Biochemist: This site poses a problem of mixed chemistry: a binder must cover greasy helix surfaces while accommodating the charged side chains around them. The target is a helix-turn-helix domain-containing protein from Halodesulfovibrio, and the binder is an antibody Fv, numbered sequentially along each chain.

Target: MSVSVTLTVKDVSAALGVRVEVVRKLIRKGELRASNIGSAAKPMYRIRQAALEKFLDEREVLGTEG

Starting Fv: VH: QVQLQESGPGLVKPSETLSLTCTVSGGSISSSNYAWGWIRQPPGKGLEWIGSILYSGSTYYNPSLKSRVTISVDTSKNQFSLKMNSMTAADTAVYYCARIFAGLDDSGRRTPGLALQYWGQGTLVTVSS VL: QSALTQPPSVSGAPGQRVAISCTGSSANIGKGSTAHWYQQLPRTAPKLLIYGNKIRRSGVPDRFSGSQSGTSASLVITGLQPEDEADYFCQSEDRSLGALVFGTGTKVTVL

Structure prediction before any mutation:
Amino acid sequence: MSVSVTLTVKDVSAALGVRVEVVRKLIRKGELRASNIGSAAKPMYRIRQAALEKFLDEREVLGTEG
Amino acid sequence: QVQLQESGPGLVKPSETLSLTCTVSGGSISSSNYAWGWIRQPPGKGLEWIGSILYSGSTYYNPSLKSRVTISVDTSKNQFSLKMNSMTAADTAVYYCARIFAGLDDSGRRTPGLALQYWGQGTLVTVSS
Amino acid sequence: QSALTQPPSVSGAPGQRVAISCTGSSANIGKGSTAHWYQQLPRTAPKLLIYGNKIRRSGVPDRFSGSQSGTSASLVITGLQPEDEADYFCQSEDRSLGALVFGTGTKVTVL
């Protein structure tokens, strides 16, 4: 059985085809669930693969159209 | 679990129009998180993306096929469809429908898609006189 | 439109490692365009194995791994099993065309 994979913001940026700042905005808005293993001043986000896939499977709009 | 099923004729005469429908179950076609696409594979050969549609009606087509392809969505029936005009023997293939993870560019705009998450089982379309 | 280039076939004995390359251009691999990998068993639809270069779909064994460097991507299968015998396709978005493009396909044979 494979273990849960933990992704960086850069990994998610690559997977979604967007800049890292777009991913950080999704996390700050609470739309993409992440753990912060850094400080509040210098966040180091880690995203479980299950959270990324839940984000991709949910009916919520990925930002707004436009 | 989302499932996709292609339906339509298995035999089309040359010069006629192919019309296929993909029925989506276990989920709604109205999500902005996905694009909905058509892919084909000639027997024993590789895969070719035909086009994608968002639930909003925005479409993206393979440039080599664009002049004869129309993809549409019917949210009330939870279906999307493919029409391809002027069929020839070269168009004989298995046709797949798919749910596609939505793509974004750096400005947050949608793209034709990212990865093809779920595929239908495919339907063979033969073009023969 | 150019396809992504893959070797036509690779082979290995059970337990061995095989690697499949997927070669593109700056328009379709790298710089925001990521590679995705599909397994196609005979007479079945393709199944998504890996997306975003290296993210395995749920249920895909960890002996499958993906990577990307420059304008190429790679799928590696370690501990090769008889059930891995299939066709494998890479896929990306070509940003110059605004189109999804597939690789030419690789048949994996388990000896």
């Amino acid at each position: 059985m494979s273990v849960s994979v933990t992704l960086t913001v850069k990994d998610v940026s690559a997977a979604l085809g967007v800049r890292v700042e777009v991913v950080r905005k999704l996390i700050r808005k609470g739309e993409l669930r992440a753990s912060n293993i850094g400080s509040a001043a210098k966040p180091m986000y880690r995203i479980r693969q299950a959270a990324l896939e839940k984000f991709l499977d949910e009916r919520e709009v990925l930002g707004t159209e436009g | 679990q989302v499932q996709l099923q292609e339906s339509g004729p298995g035999l089309v005469k040359p010069s006629e129009t192919l019309s296929l429908t993909c029925t989506v179950s276990g989920g709604s076609i109205s999500s902005s998180n996905y694009a909905w696409g058509w892919i084909r594979q000639p027997p024993g050969k590789g895969l070719e993306w035909i086009g994608s549609i968002l639930y909003s009606g925005s479409t993206y087509y393979n440039p080599s096929l664009k002049s004869r392809v129309t993809i549409s969505v019917d949210t009330s029936k939870n279906q999307f469809s493919l029409k391809m005009n002027s069929m020839t023997a070269a168009d004989t293939a298995v046709y797949y429908c798919a749910r596609i993870f939505a793509g974004l560019d750096d400005s947050g705009r949608r793209t034709p898609g990212l990865a093809l998450q779920y595929w239908g089982q495919g339907t063979l379309v033969t073009v023969s006189s | 439109q150019s396809a992504l280039t893959q070797p036509p076939s690779v082979s290995g004995a059970p337990g061995q490692r095989v690697a499949i390359s997927c070669t593109g251009s700056s328009a379709n691999i790298g710089k925001g365009s990521t590679a995705h990998w599909y397994q196609q068993l005979p007479r079945t639809a393709p199944k998504l194995l890996i997306y975003g270069n290296k993210i395995r779909r749920s249920g895909v064994p960890d002996r499958f791994s993906g990577s990307q460097s420059g304008t190429s991507a790679s799928l590696v299968i370690t501990g090769l099993q008889p059930e891995d015998e299939a066709d494998y396709f890479c896929q990306s978005e070509d940003r110059s065309l605004g189109a999804l493009v597939f690789g030419t396909g690789t048949k994996v044979t388990v000896l």

Structural biologist: All structures and binding changes here are computed, with nothing measured. Each variant is compared with the parent sequence, the best design up to that point.

Biochemist: VH A115, in CDR-H3, has no steady target contact. What is expected of A115→M?

Structural biologist: Binding is likely improved, and this becomes the parent sequence. Methionine reaches target L56, plausibly covering nonpolar surface that alanine cannot. The pose also shifts, bringing VH F101 against target L16.

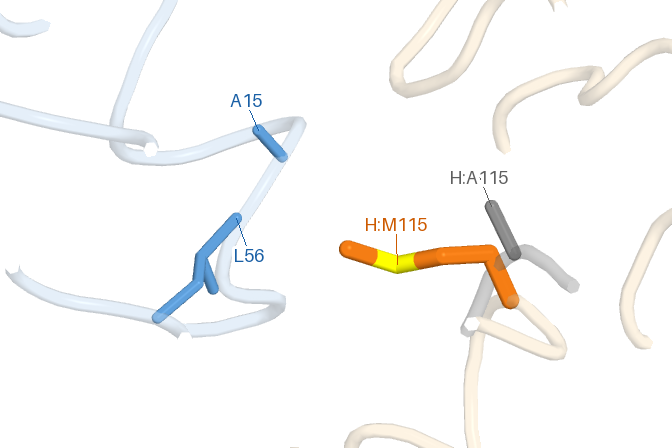
VH A115→M near target A15 and L56, with the old side chain gray, the new one orange and target residues blue. The close-ups each come from a single predicted structure, whose polar contacts are dashed; the description keeps to bonds found in a majority of the models.

Biochemist: VH G103 grazes target L16 and G17, while VL I55, in CDR-L2, rests on target L7 and Q49. With G103→L and I55→L, is predicted binding stronger or weaker?

Structural biologist: Stronger, and both are kept. VH L103 lightly touches target L16, L26 and F55, VH F101 gains F55, and VL L55 retains only L7. Fuller hydrophobic coverage may explain it, though neither substitution is isolated.

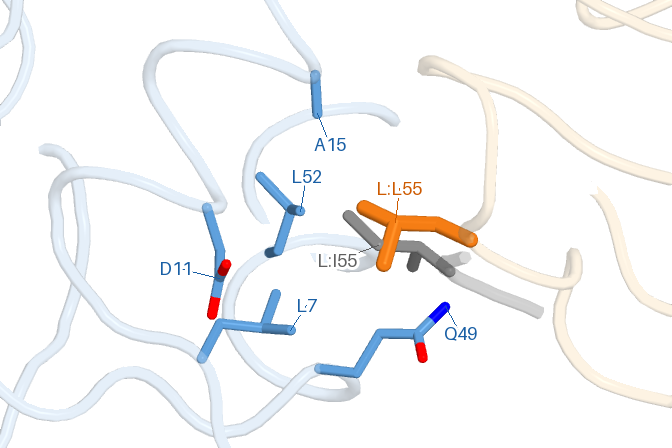
VL I55→L near target L7, Q49 and L52.

Biochemist: Framework residue VL Y51 hydrogen-bonds to target E53 and lies against E53 and L56. VL G52 brushes target A15. Is binding better after Y51→F and G52→V?

Structural biologist: No, it is predicted to be far worse, with no reliable pose. Phenylalanine lacks the hydrogen-bonding hydroxyl, and valine may crowd a spot suited to glycine. Either could be responsible.

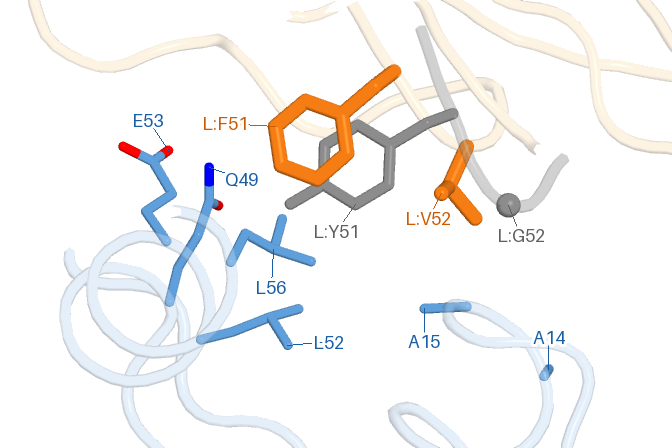
VL Y51→F and G52→V near target A15, E53 and L56.

Biochemist: Take VH S28→A, F101→Y and R109→S, with VL G32→L. S28 makes no lasting contact, F101 covers target L16, F55 and L56, R109 hydrogen-bonds to the target G17 backbone, and G32 skims G17. What is the forecast?

Structural biologist: Binding is likely impaired. VH Y101 keeps the same partners and VL L32 settles on G17, but VH A28 and S109 hold nothing. A hydroxyl in hydrophobic surroundings could be costly, though the cause is unresolved.

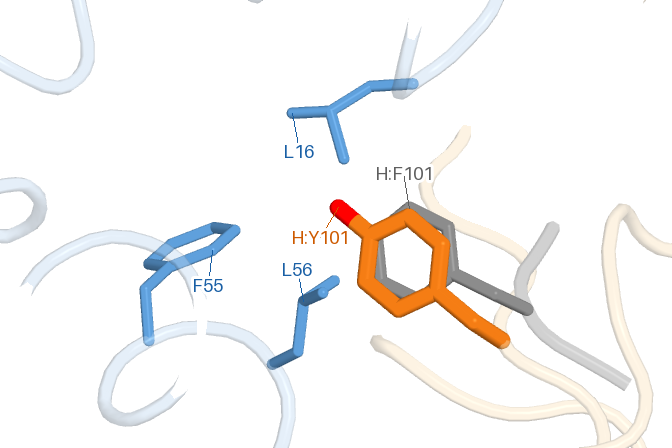
VH F101→Y near target L16, F55 and L56.

Biochemist: Would VH S28→I alone, at that unengaged position, give a stronger or weaker binder?

Structural biologist: Neither, by prediction, so the parent sequence stays. Isoleucine just reaches target E60, probably too glancingly to matter.

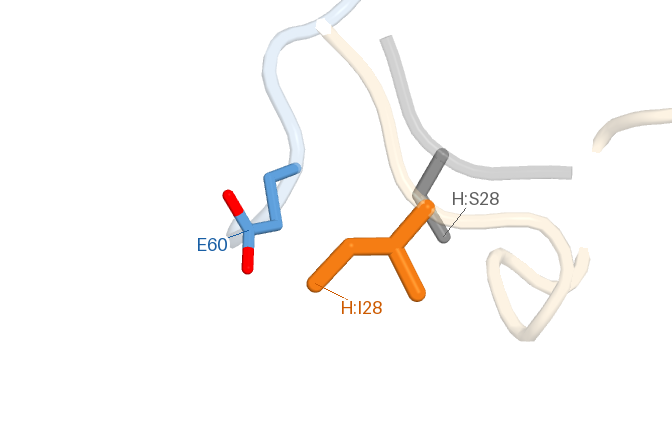
VH S28→I near target E60.

Biochemist: VH S31, in CDR-H1, faintly touches target E58. Does S31→A improve binding?

Structural biologist: Predicted binding is about unchanged, and serine stays. Alanine sits against target E60, but a methyl group presumably gains little beside an acid.

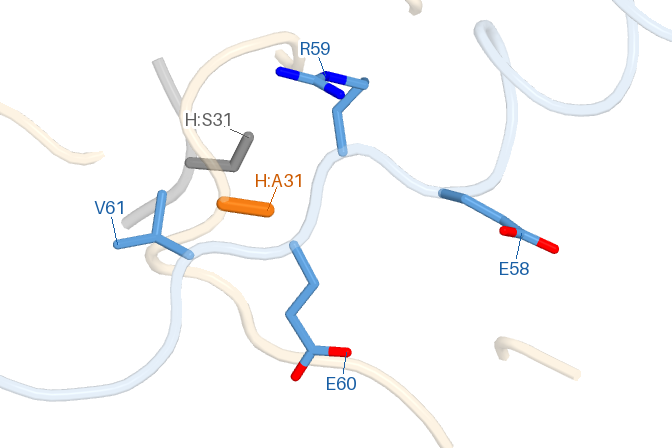
VH S31→A near target E58, E60 and V61.

Biochemist: Consider VH L103→G and L114→T, with VL L55→I and G98→N. L103 lightly meets target L16, L26 and F55, L114 rests on L16, VL L55 rests on L7, and G98 has no steady partner. What is expected?

Structural biologist: Binding is likely much impaired. VH G103 loses contact, T114 only grazes L16, and F101 leaves F55 as the pose shifts. VL I55 regains target Q49, while N98 stays unengaged. Thinner hydrophobic coverage by CDR-H3 is a plausible cause.

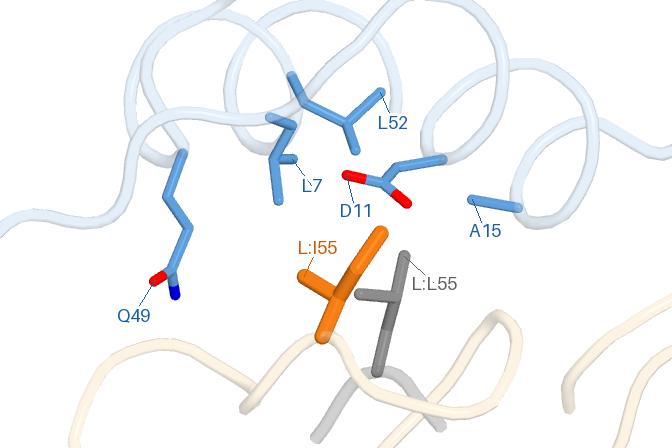
VL L55→I near target L7, Q49 and L52.

Biochemist: VH L114 lies on target L16, VH Y118 contacts and hydrogen-bonds to target D57, and VL G52 brushes A15. Stronger or weaker with L114→P, Y118→R and G52→I?

Structural biologist: Far weaker in the prediction, and no dependable pose emerges. Proline may distort CDR-H3. Both variants that enlarge VL G52 lose a defined pose, which suggests crowding, although neither changes it alone.

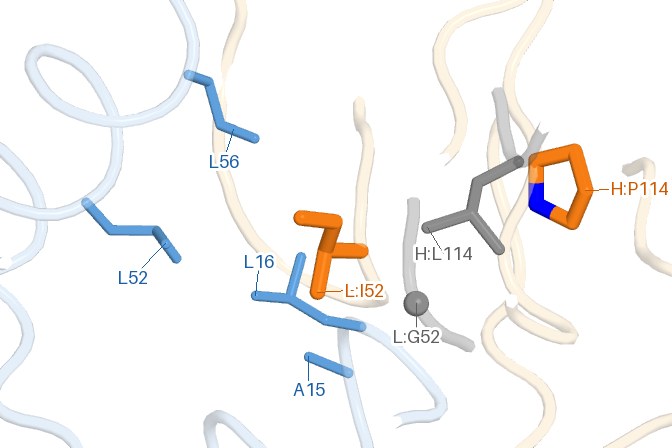
VL G52→I and VH L114→P near target A15, L16 and L56.

Biochemist: Now take VH S28→I and L114→V, with VL K31→D and G32→I in CDR-L1. S28 and K31 lack steady contacts, L114 covers target L16, and G32 skims G17. Is binding better?

Structural biologist: Better, the model predicts, and all four enter the parent sequence. VL D31 forms a salt bridge with target R19, VL I32 lies against V18 and R19, and VH V114 covers L16 and G17. VH I28 remains unengaged. Replacing a positive charge with a negative one near arginine probably helps, as may the added packing, but the credit cannot be divided.

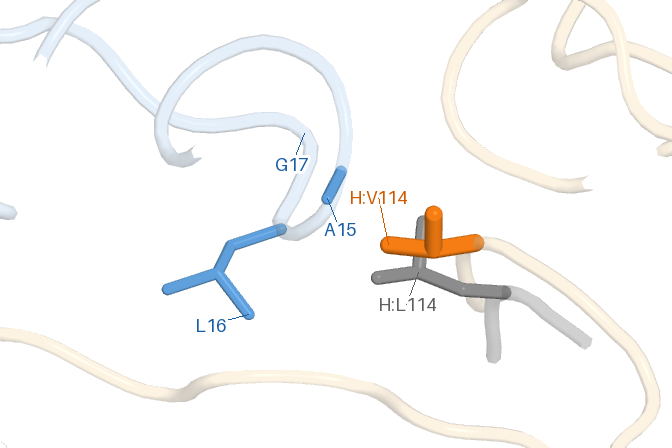
VH L114→V near target A15, L16 and G17.

Biochemist: VH N33 grazes target F55, and VH Y34 hydrogen-bonds to the backbone of L56 and E58. VL T34 touches target A14 and bonds to its backbone. What is expected from VH N33→D and Y34→H with VL T34→S?

Structural biologist: Binding is likely improved, and all three carry forward. VH D33 makes a salt bridge with target R59, H34 keeps the L56 bond and leans on D57, and VL S34 keeps the A14 bond. VH L104 also gains a backbone hydrogen bond to R59. Better engagement of that arginine may contribute.

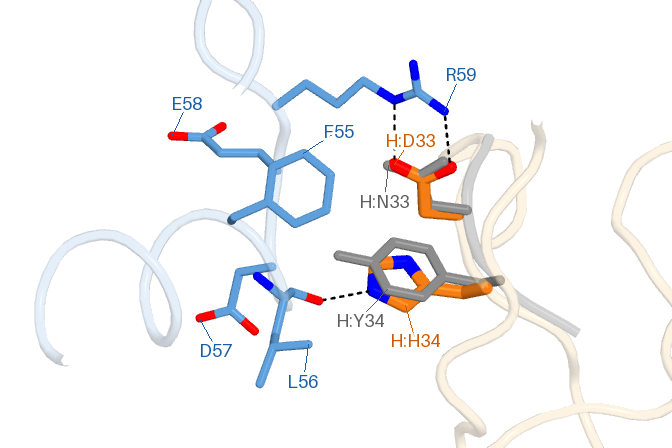
VH Y34→H and N33→D near target L56, D57 and R59.

Biochemist: VH R109 now only brushes target G17, VH M115 sits on L56, and VL I32 lies on V18 and R19. Would R109→S, M115→Y and I32→H strengthen or weaken binding?

Structural biologist: They are predicted to weaken it greatly. VH S109 and VL H32 make no steady contact, and VH Y115 only skims target A15 and L56. The pose shifts, breaking the salt bridge between VH R99 and target D57. Rigid rings may fit poorly where aliphatic side chains sat.

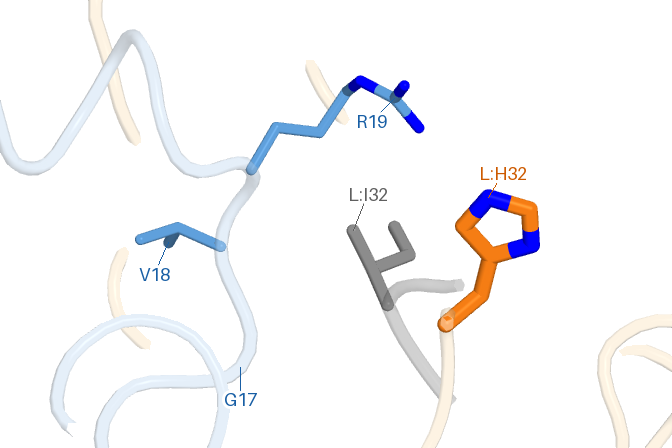
VL I32→H near target G17, V18 and R19.

Biochemist: In VL, I32 meets target V18 and R19, S34 bonds to the A14 backbone, and S58 grazes E53. Is binding better after I32→L, S34→D and S58→L?

Structural biologist: No, the prediction is worse. VL L32 loses contact, D34 touches A14 without the hydrogen bond, and L58 rests on E53. VL Y51 also loses a hydrogen bond to target Q49. Isoleucine's branching may fit better than leucine's, and aspartate is a poor substitute for a hydroxyl donor.

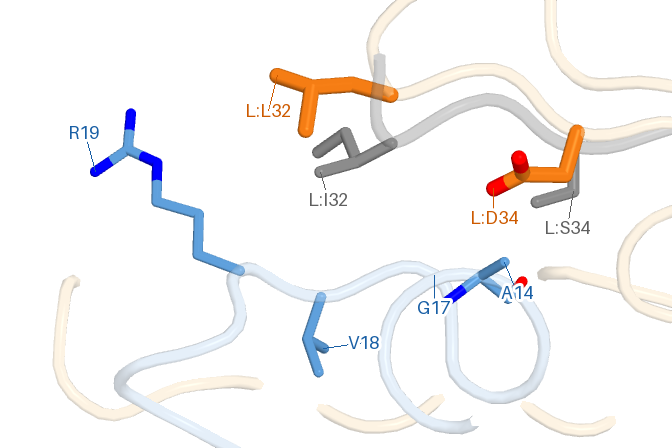
VL I32→L and S34→D near target A14, V18 and R19.

Biochemist: VH D33 and D106 form salt bridges with target R59 and K25 respectively, and VL R56 bonds through its backbone to Q49. What is the outlook for D33→N, D106→M and R56→H?

Structural biologist: Binding is likely comparable, so the parent sequence stands. VH N33 still touches R59 and bonds to the target F55 backbone, M106 lies along K25 and L26, and VL H56 preserves the backbone bond. These new contacts may offset the lost salt bridges.

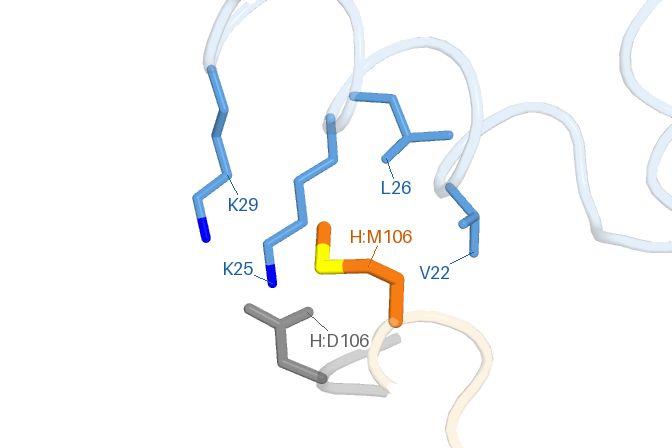
VH D106→M near target V22, K25 and L26.

Biochemist: VH F101 covers target L16, F55 and L56, D106 pairs with K25, and R109 brushes G17. Stronger or weaker with F101→E, D106→Y and R109→N?

Structural biologist: Much weaker, as modelled. VH E101 gains a salt bridge with target R59 and retains L56, but gives up L16 and F55. Y106 rests on V22 and K25, while N109 is unengaged. An ion pair probably cannot repay the loss of the ring's hydrophobic packing.

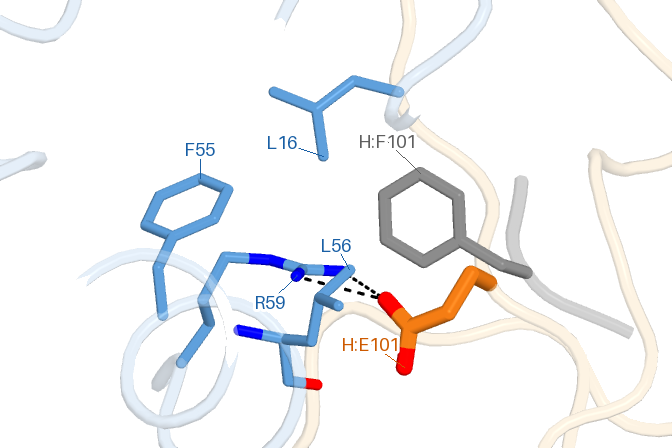
VH F101→E near target L16, F55, L56 and R59.

Biochemist: From those same contacts, the hydrophobic patch and K25, does VH F101→D with D106→K bind better?

Structural biologist: No, predicted binding is far worse. The pose shifts and neither new residue holds the target. Aspartate is ill suited to that greasy surface, and VH K106 may be repelled by target K25.

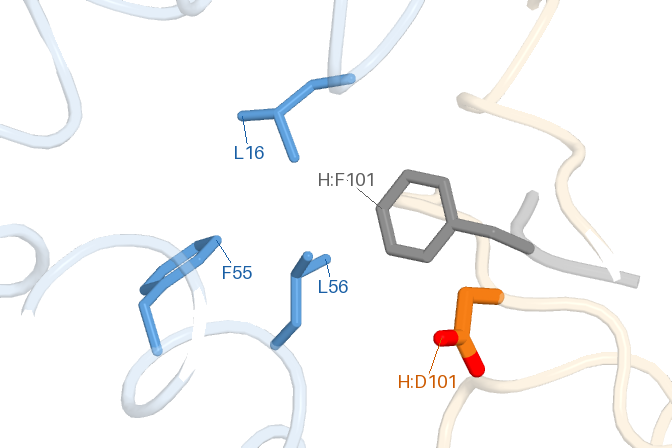
VH F101→D near target L16, F55 and L56.

Biochemist: VH R109 has only its faint contact with target G17. What is expected of R109→Y?

Structural biologist: Binding is likely comparable, and arginine stays. Tyrosine finds no steady partner, and VH D105 loses contact with target V22. This suggests that the R109 side chain contributes little in this parent sequence.

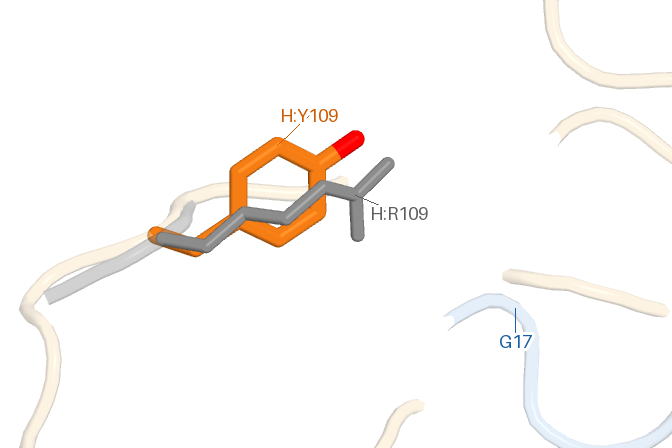
VH R109→Y near target G17.

Biochemist: Which design comes out best overall?

Structural biologist: It carries VH S28→I, N33→D, Y34→H, G103→L, L114→V and A115→M, with VL K31→D, G32→I, T34→S and I55→L. It is predicted to bind far better than the start, with a confidently modelled interface.

Final Fv: VH: QVQLQESGPGLVKPSETLSLTCTVSGGIISSSDHAWGWIRQPPGKGLEWIGSILYSGSTYYNPSLKSRVTISVDTSKNQFSLKMNSMTAADTAVYYCARIFALLDDSGRRTPGVMLQYWGQGTLVTVSS VL: QSALTQPPSVSGAPGQRVAISCTGSSANIGDISSAHWYQQLPRTAPKLLIYGNKLRRSGVPDRFSGSQSGTSASLVITGLQPEDEADYFCQSEDRSLGALVFGTGTKVTVL

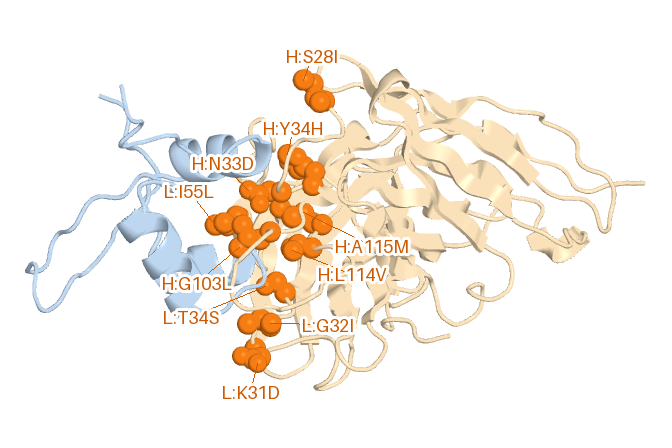
The whole final complex, with the target pale blue, the binder pale orange and side chains that differ from the start as orange spheres.

Biochemist: What does this target want from a binder?

Structural biologist: The predictions favor a hydrophobic CDR-H3 over target L16, V18, L26, F55 and L56: phenylalanine at VH 101, leucine at 103, a nonpolar residue such as valine at 114, and methionine at 115. Only the methionine's benefit is isolated. VL I32 extends this coverage to V18 and R19, and VL L55 covers L7.

Around that core they favor complementary charges: VL D31 with target R19, VL K54 with D11, and VH R99 with D57. VH D33 and D106 pair with target R59 and K25, but appear replaceable when other contacts compensate. VH H34 and VL S34 hydrogen-bond to the target backbone, and VL Y51 to Q49 and E53.

They disfavor variants with an acid at VH 101, a positive charge at VH 106, threonine or proline at VH 114, tyrosine at VH 115, or bulk at VL 52, though each comes alongside other substitutions. Single changes at the peripheral VH positions 28, 31 and 109 offer little predicted gain.